Client: My target is glycine cleavage system H protein: MNIPDNLRYTKDHEWIKLLEDGLTALVGITDFAQSELGDIVFVETKPVGTKVAAHGTFGTVEAVKTVADLFAPAAGEIVEVNAGLDDAAIVNSDPYNEGWIVKMKLDNPADVEALLSPADYSALIGE

The starting antibody Fv, numbered sequentially along each chain, is: VH: EVTLKESGPALVKPTQTLTLTCTFSGFSATSSSKHVGWIRQPPGKALEWLANIYRNDAKPYNPSLKNRLTISKDTSKNQVVLTMTNMDPVDTATYYCARLYLRKMVVWGQGTMVTVSS VL: DIQMTQSPSSLSASVGDRVTITCLASEDIHDKLAWYQQKPGKAPKLLIYAAGTLQSGVPSRFSGSGSGTDYTLTISSLQPEDFATYYCQQAYEVPLTFGGGTKVEIK

Consultant: Every structure and binding outcome I describe is a computational prediction, not a measurement.

Client: I'm deciding whether to order VH R103V. Does it bind better or worse than the starting sequence?

Consultant: Far worse; predicted binding drops sharply. In CDR-H3, R103 forms a salt bridge with target E62 and hydrogen bonds to the target backbone at A63, V64 and K65. Valine still touches target E62 and V67, but it is short and uncharged, and losing those polar bonds probably explains the drop.

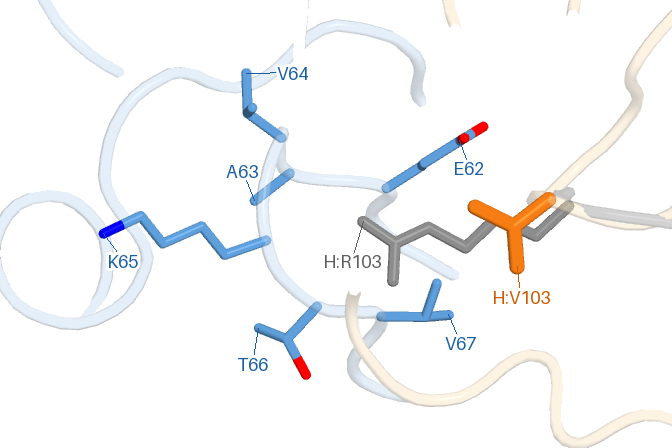
VH R103V beside target E62 through V67, with the old side chain gray, the new one orange and target residues blue. In every panel, a dashed line is a polar contact in that particular model; the discussion ignores those that don't recur across predictions.

Client: Is VH L102G predicted to strengthen or weaken binding?

Consultant: To weaken it greatly. This CDR-H3 leucine rests against target strand residues F42, E44 and T60, whereas glycine only grazes F42 and E62. VH Y54 also loses its hydrogen bond to target E62. Removing the side chain likely leaves a gap and loosens the loop.

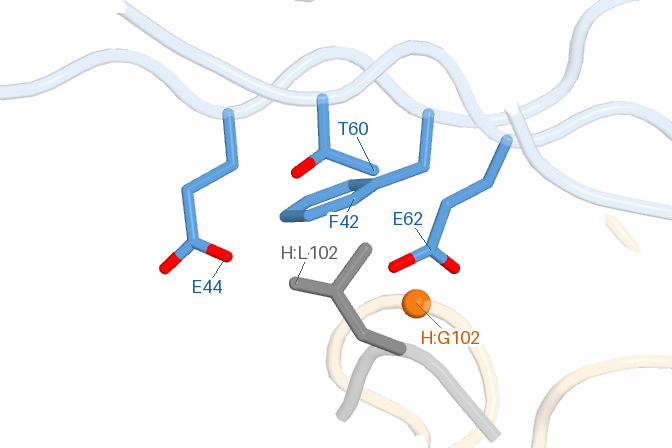
VH L102G with target F42, E44, T60 and E62.

Client: I'm thinking about VH Y101R. Worth it?

Consultant: Probably not; binding is predicted to fall. The CDR-H3 tyrosine lies against target F42 and E44 and hydrogen bonds to E44. Arginine keeps the F42 contact and forms a salt bridge with E44, but that charge pair apparently cannot replace the fit of the ring.

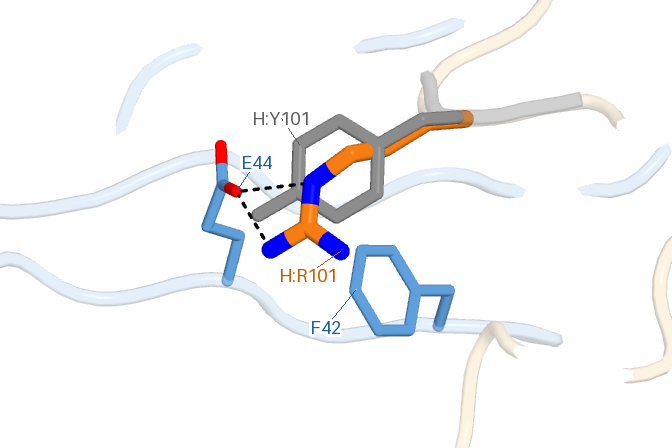
VH Y101R with target F42 and E44.

Client: Would VH P60W bind better or worse than the parent sequence?

Consultant: Much worse, by prediction. This CDR-H2 proline meets V64 in a target loop. The tryptophan candidate has no reliably modelled binding position, so its contacts are unknown. The large ring may not fit, or the binder may need proline's backbone constraint.

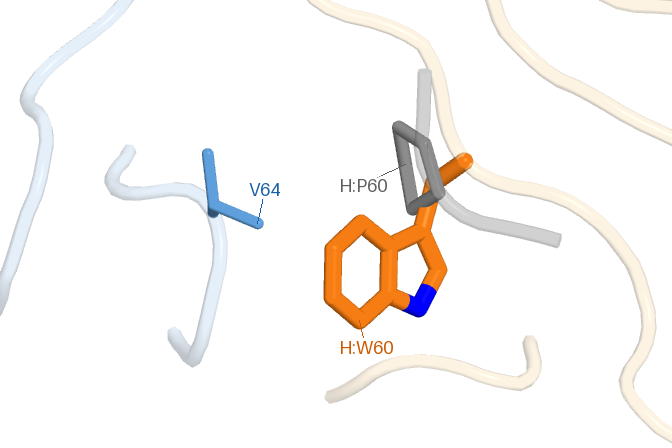
VH P60W with target V64.

Client: Does VL E93G strengthen or weaken predicted binding?

Consultant: Neither; it stays about the same. The CDR-L3 glutamate only brushes target K65 and T66, and glycine just brushes K65. Neighbouring VL V94 loses its backbone hydrogen bond to target K65, at little apparent cost. The parent sequence stays as it is.

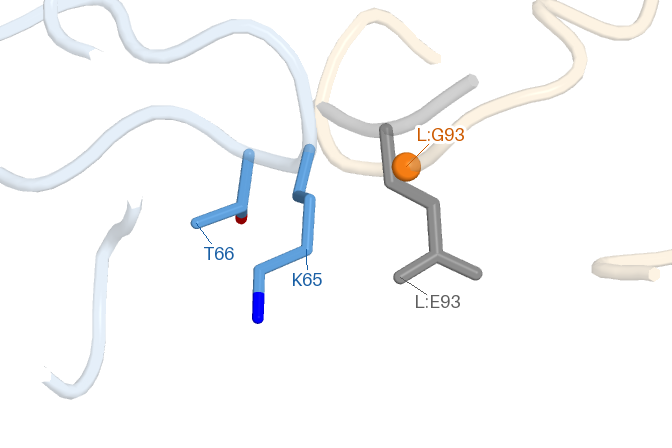
VL E93G with target K65 and T66.

Client: Is VL Y92N worth trying?

Consultant: Probably not; weaker binding is expected. Both residues at this CDR-L3 position use their backbone to hydrogen bond with target T66 and V67, so the contacts don't explain the loss. The ring might help support the loop's shape.

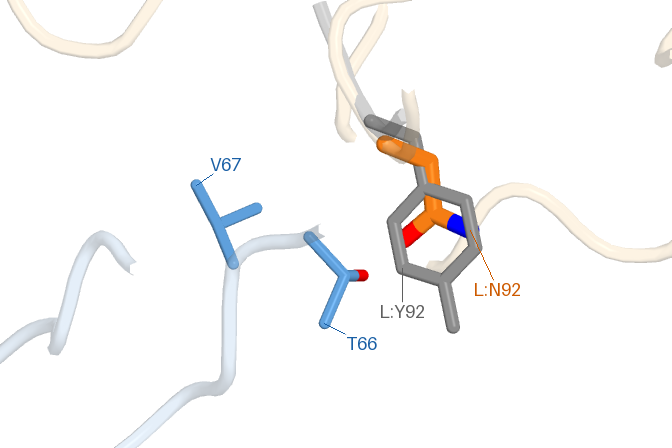
VL Y92N with target T66 and V67.

Client: I'm considering ordering VH K104Y. Better or worse than the parent sequence?

Consultant: Better; predicted binding improves, and K104Y joins the parent sequence. Neither residue at this CDR-H3 position has a lasting contact with the target, and adjacent VH R103 loses some packing against target E62 while keeping the salt bridge. The gain may be indirect, perhaps through loop conformation.

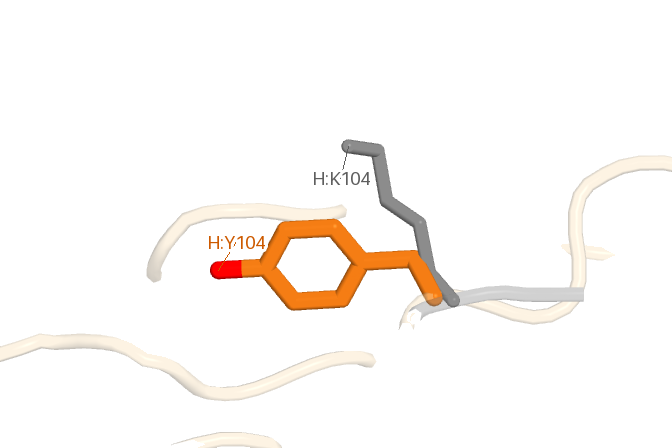
VH K104Y, with no target residue near enough to draw.

Client: Is VH H35S predicted to strengthen or weaken binding?

Consultant: Neither; predicted binding is about level, so the mutation is not kept. The CDR-H1 histidine touches target F42. Serine gives that up, and VH Y101 loses its packing against target E44, which suggests that both contacts are dispensable.

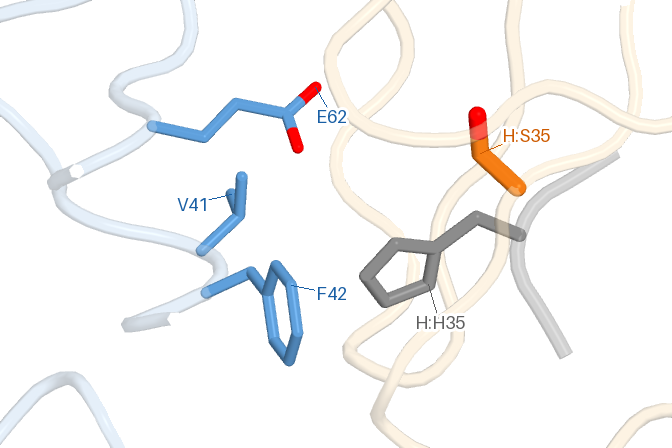
VH H35S with target V41, F42 and E62.

Client: What about VH L102F? Worth making?

Consultant: Probably not; a large fall in binding is predicted. Phenylalanine keeps leucine's contacts with target F42 and T60 but trades E44 for E62 and V67. Next door, VH R103 loses its hydrogen bond to the target K65 backbone and its contacts with T66 and V67. The bigger ring seems to displace its neighbour, and new contacts elsewhere don't compensate.

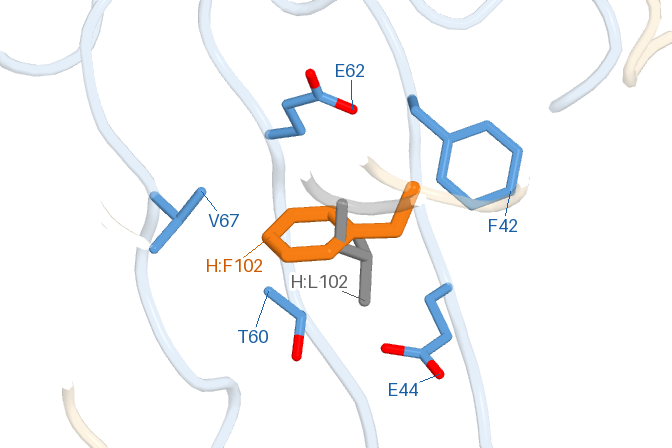
VH L102F with target F42, E44, T60, E62 and V67.

Client: If I order VH L102Y, should I expect better or worse binding?

Consultant: Far worse, the prediction says. Leucine's fit against target F42, E44 and T60 gives way to a complex too uncertain to read contacts from. Taken with phenylalanine, this suggests that an aromatic ring is too bulky here.

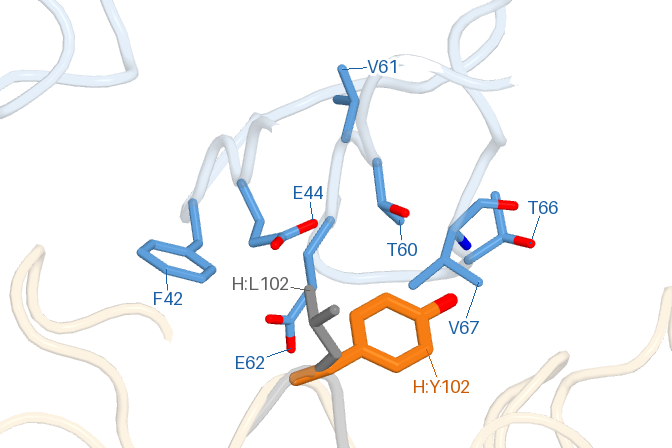
VH L102Y laid onto the parent sequence's pose, with target F42, E44, T60, V61, E62, T66 and V67.

Client: Is VH K34F expected to strengthen or weaken binding?

Consultant: To strengthen it, so this candidate becomes the parent sequence. Neither lysine nor phenylalanine at this CDR-H1 position steadily touches the target. VH H35 loses its contact with target F42, and VH Y101 its hydrogen bond to target E44, so the contacts don't account for the gain. Better packing within the antibody is one possibility.

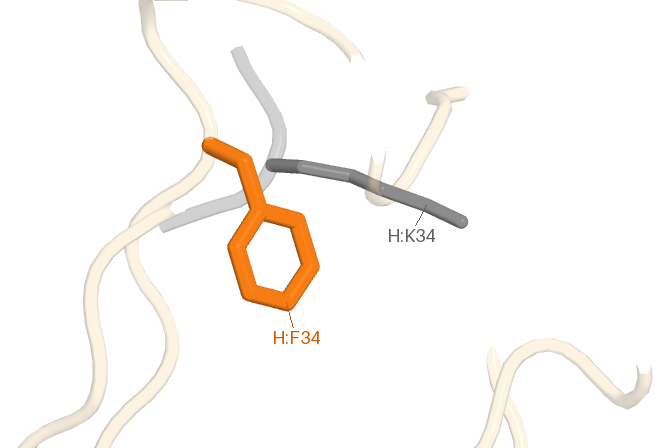
VH K34F, with no target residue near enough to draw.

Client: I'm thinking about VH R55K and VH R103K together. Worth it?

Consultant: Probably, yes. A gain in binding is predicted, and both mutations are carried forward. In CDR-H2, K55 keeps arginine's salt bridge and backbone hydrogen bond with target D86. VH K103 keeps the salt bridge to target E62 and the bonds to the A63 and V64 backbone, loses the one to K65, and adds packing against E62.

Elsewhere, VH Y101 regains its hydrogen bond to target E44, and VL V94 now leans on target K65. Lysine's smaller charged tip may fit more easily, but neither mutation can be credited alone.

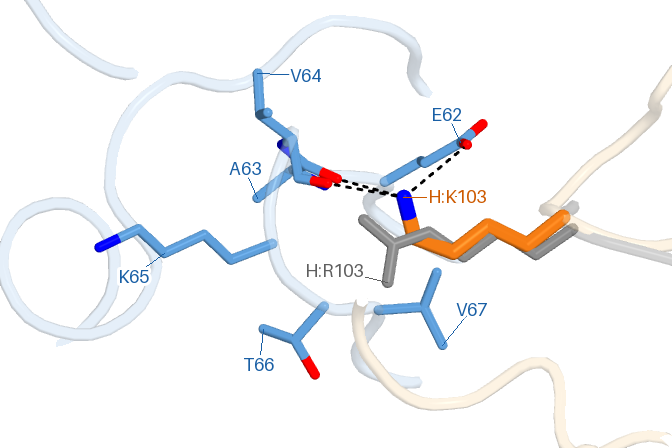
VH R103K with target E62 through V67.

Client: Does VH L102D bind better or worse than this parent sequence?

Consultant: Worse; computed binding drops. Leucine's packing against target F42, E44 and T60 is replaced by a negative charge close to target E44 and E62. Repulsion and lost hydrophobic contact probably outweigh a new contact between VH S32 and target F42.

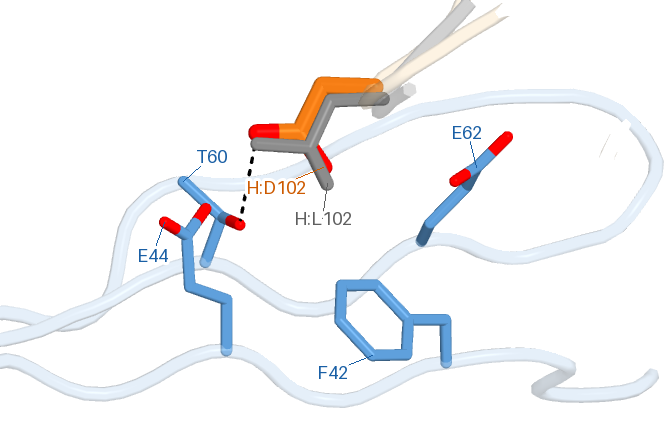
VH L102D with target F42, E44, T60 and E62.

Client: Would VH K103V strengthen or weaken binding?

Consultant: It is predicted to weaken it severely. Valine hardly reaches target E62 and V67, and lysine's salt bridge and hydrogen bonds are gone. Valine fares badly in place of either arginine or lysine, so this site appears to need both length and positive charge.

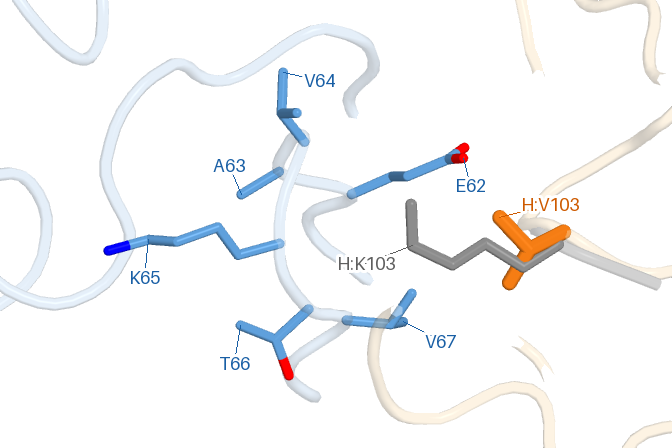
VH K103V with target E62 through V67.

Client: Is combining VH L102D with VL Y92N worthwhile?

Consultant: Probably not; binding is predicted to fall steeply. The aspartate hydrogen bonds to target T60 but again sits near acidic E44 and E62. The asparagine keeps the backbone bond to target T66 and loses the one to V67, while VL E93 loses contact with target T66. Each mutation is unfavourable alone, and their costs seem to accumulate.

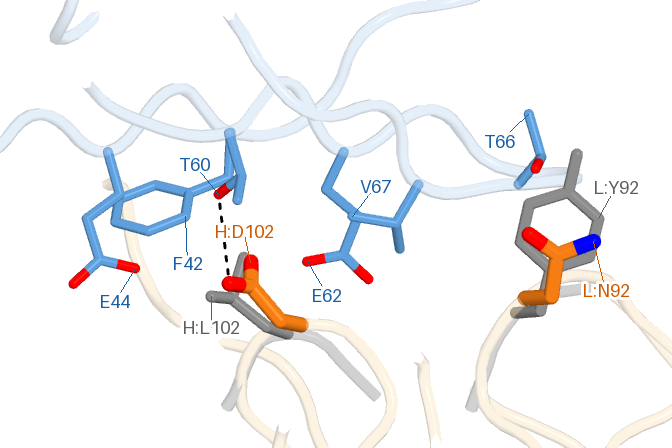
VH L102D and VL Y92N with target F42, E44, T60, E62, T66 and V67.

Client: I'm deciding whether to order VL V94I. Better or worse?

Consultant: Neither; modelled binding is about the same, and the parent sequence stands. Like valine, isoleucine at this CDR-L3 position touches target K65 and shares a backbone hydrogen bond with it. It also reaches target V64, with no evident benefit.

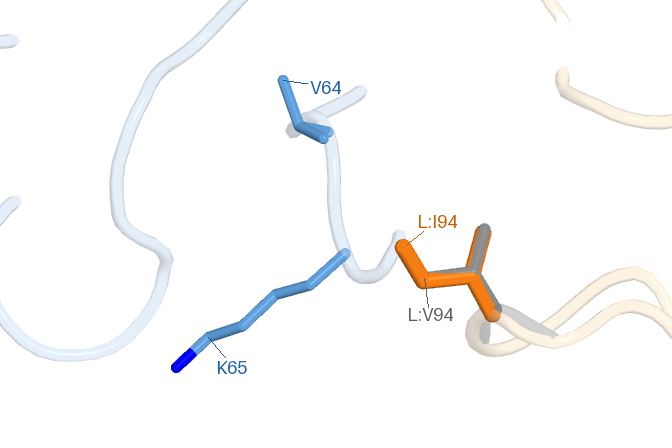
VL V94I with target V64 and K65.

Client: Which candidate is best overall?

Consultant: The one carrying VH K34F, R55K, R103K and K104Y, with VL unchanged. It is predicted to bind far better than the start, and its interface is modelled with confidence. Its sequence is: VH: EVTLKESGPALVKPTQTLTLTCTFSGFSATSSSFHVGWIRQPPGKALEWLANIYKNDAKPYNPSLKNRLTISKDTSKNQVVLTMTNMDPVDTATYYCARLYLKYMVVWGQGTMVTVSS VL: DIQMTQSPSSLSASVGDRVTITCLASEDIHDKLAWYQQKPGKAPKLLIYAAGTLQSGVPSRFSGSGSGTDYTLTISSLQPEDFATYYCQQAYEVPLTFGGGTKVEIK

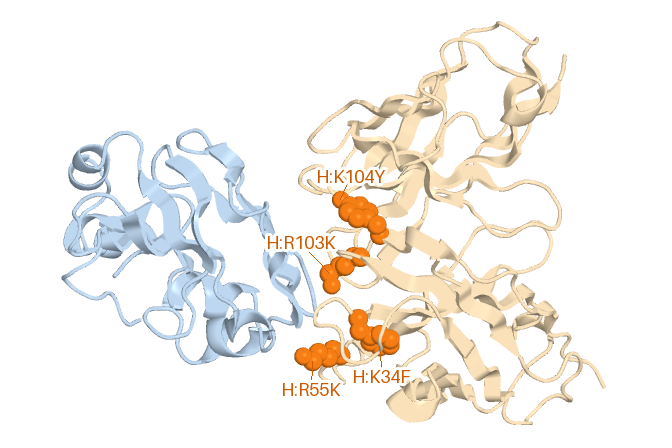
The whole final complex, with the target pale blue, the binder pale orange and side chains that differ from the start as orange spheres.

Client: So what does this target want from a binder?

Consultant: The predictions favour an interface centred on CDR-H3. VH 103 needs a long, positive side chain to pair with target E62 and bond to the adjoining loop backbone. VH 102 suits a medium-sized hydrophobic residue, with leucine against target F42, E44 and T60, and VH 101 prefers tyrosine to arginine.

Around that core, they favour keeping VH P60 against target V64 and tyrosine at VL 92. The best candidate also pairs VH K55 with target D86, VH Y54 with target E62 and VL K32 with target D69, though no candidate isolates their contributions. Aromatic residues do better than lysine at VH 34 and 104, apparently without gripping the target, while VH 35, VL 93 and VL 94 tolerate the mutations tried.

The predictions argue against glycine, an aromatic ring or a negative charge at VH 102, a short uncharged residue at VH 103, and tryptophan at VH 60.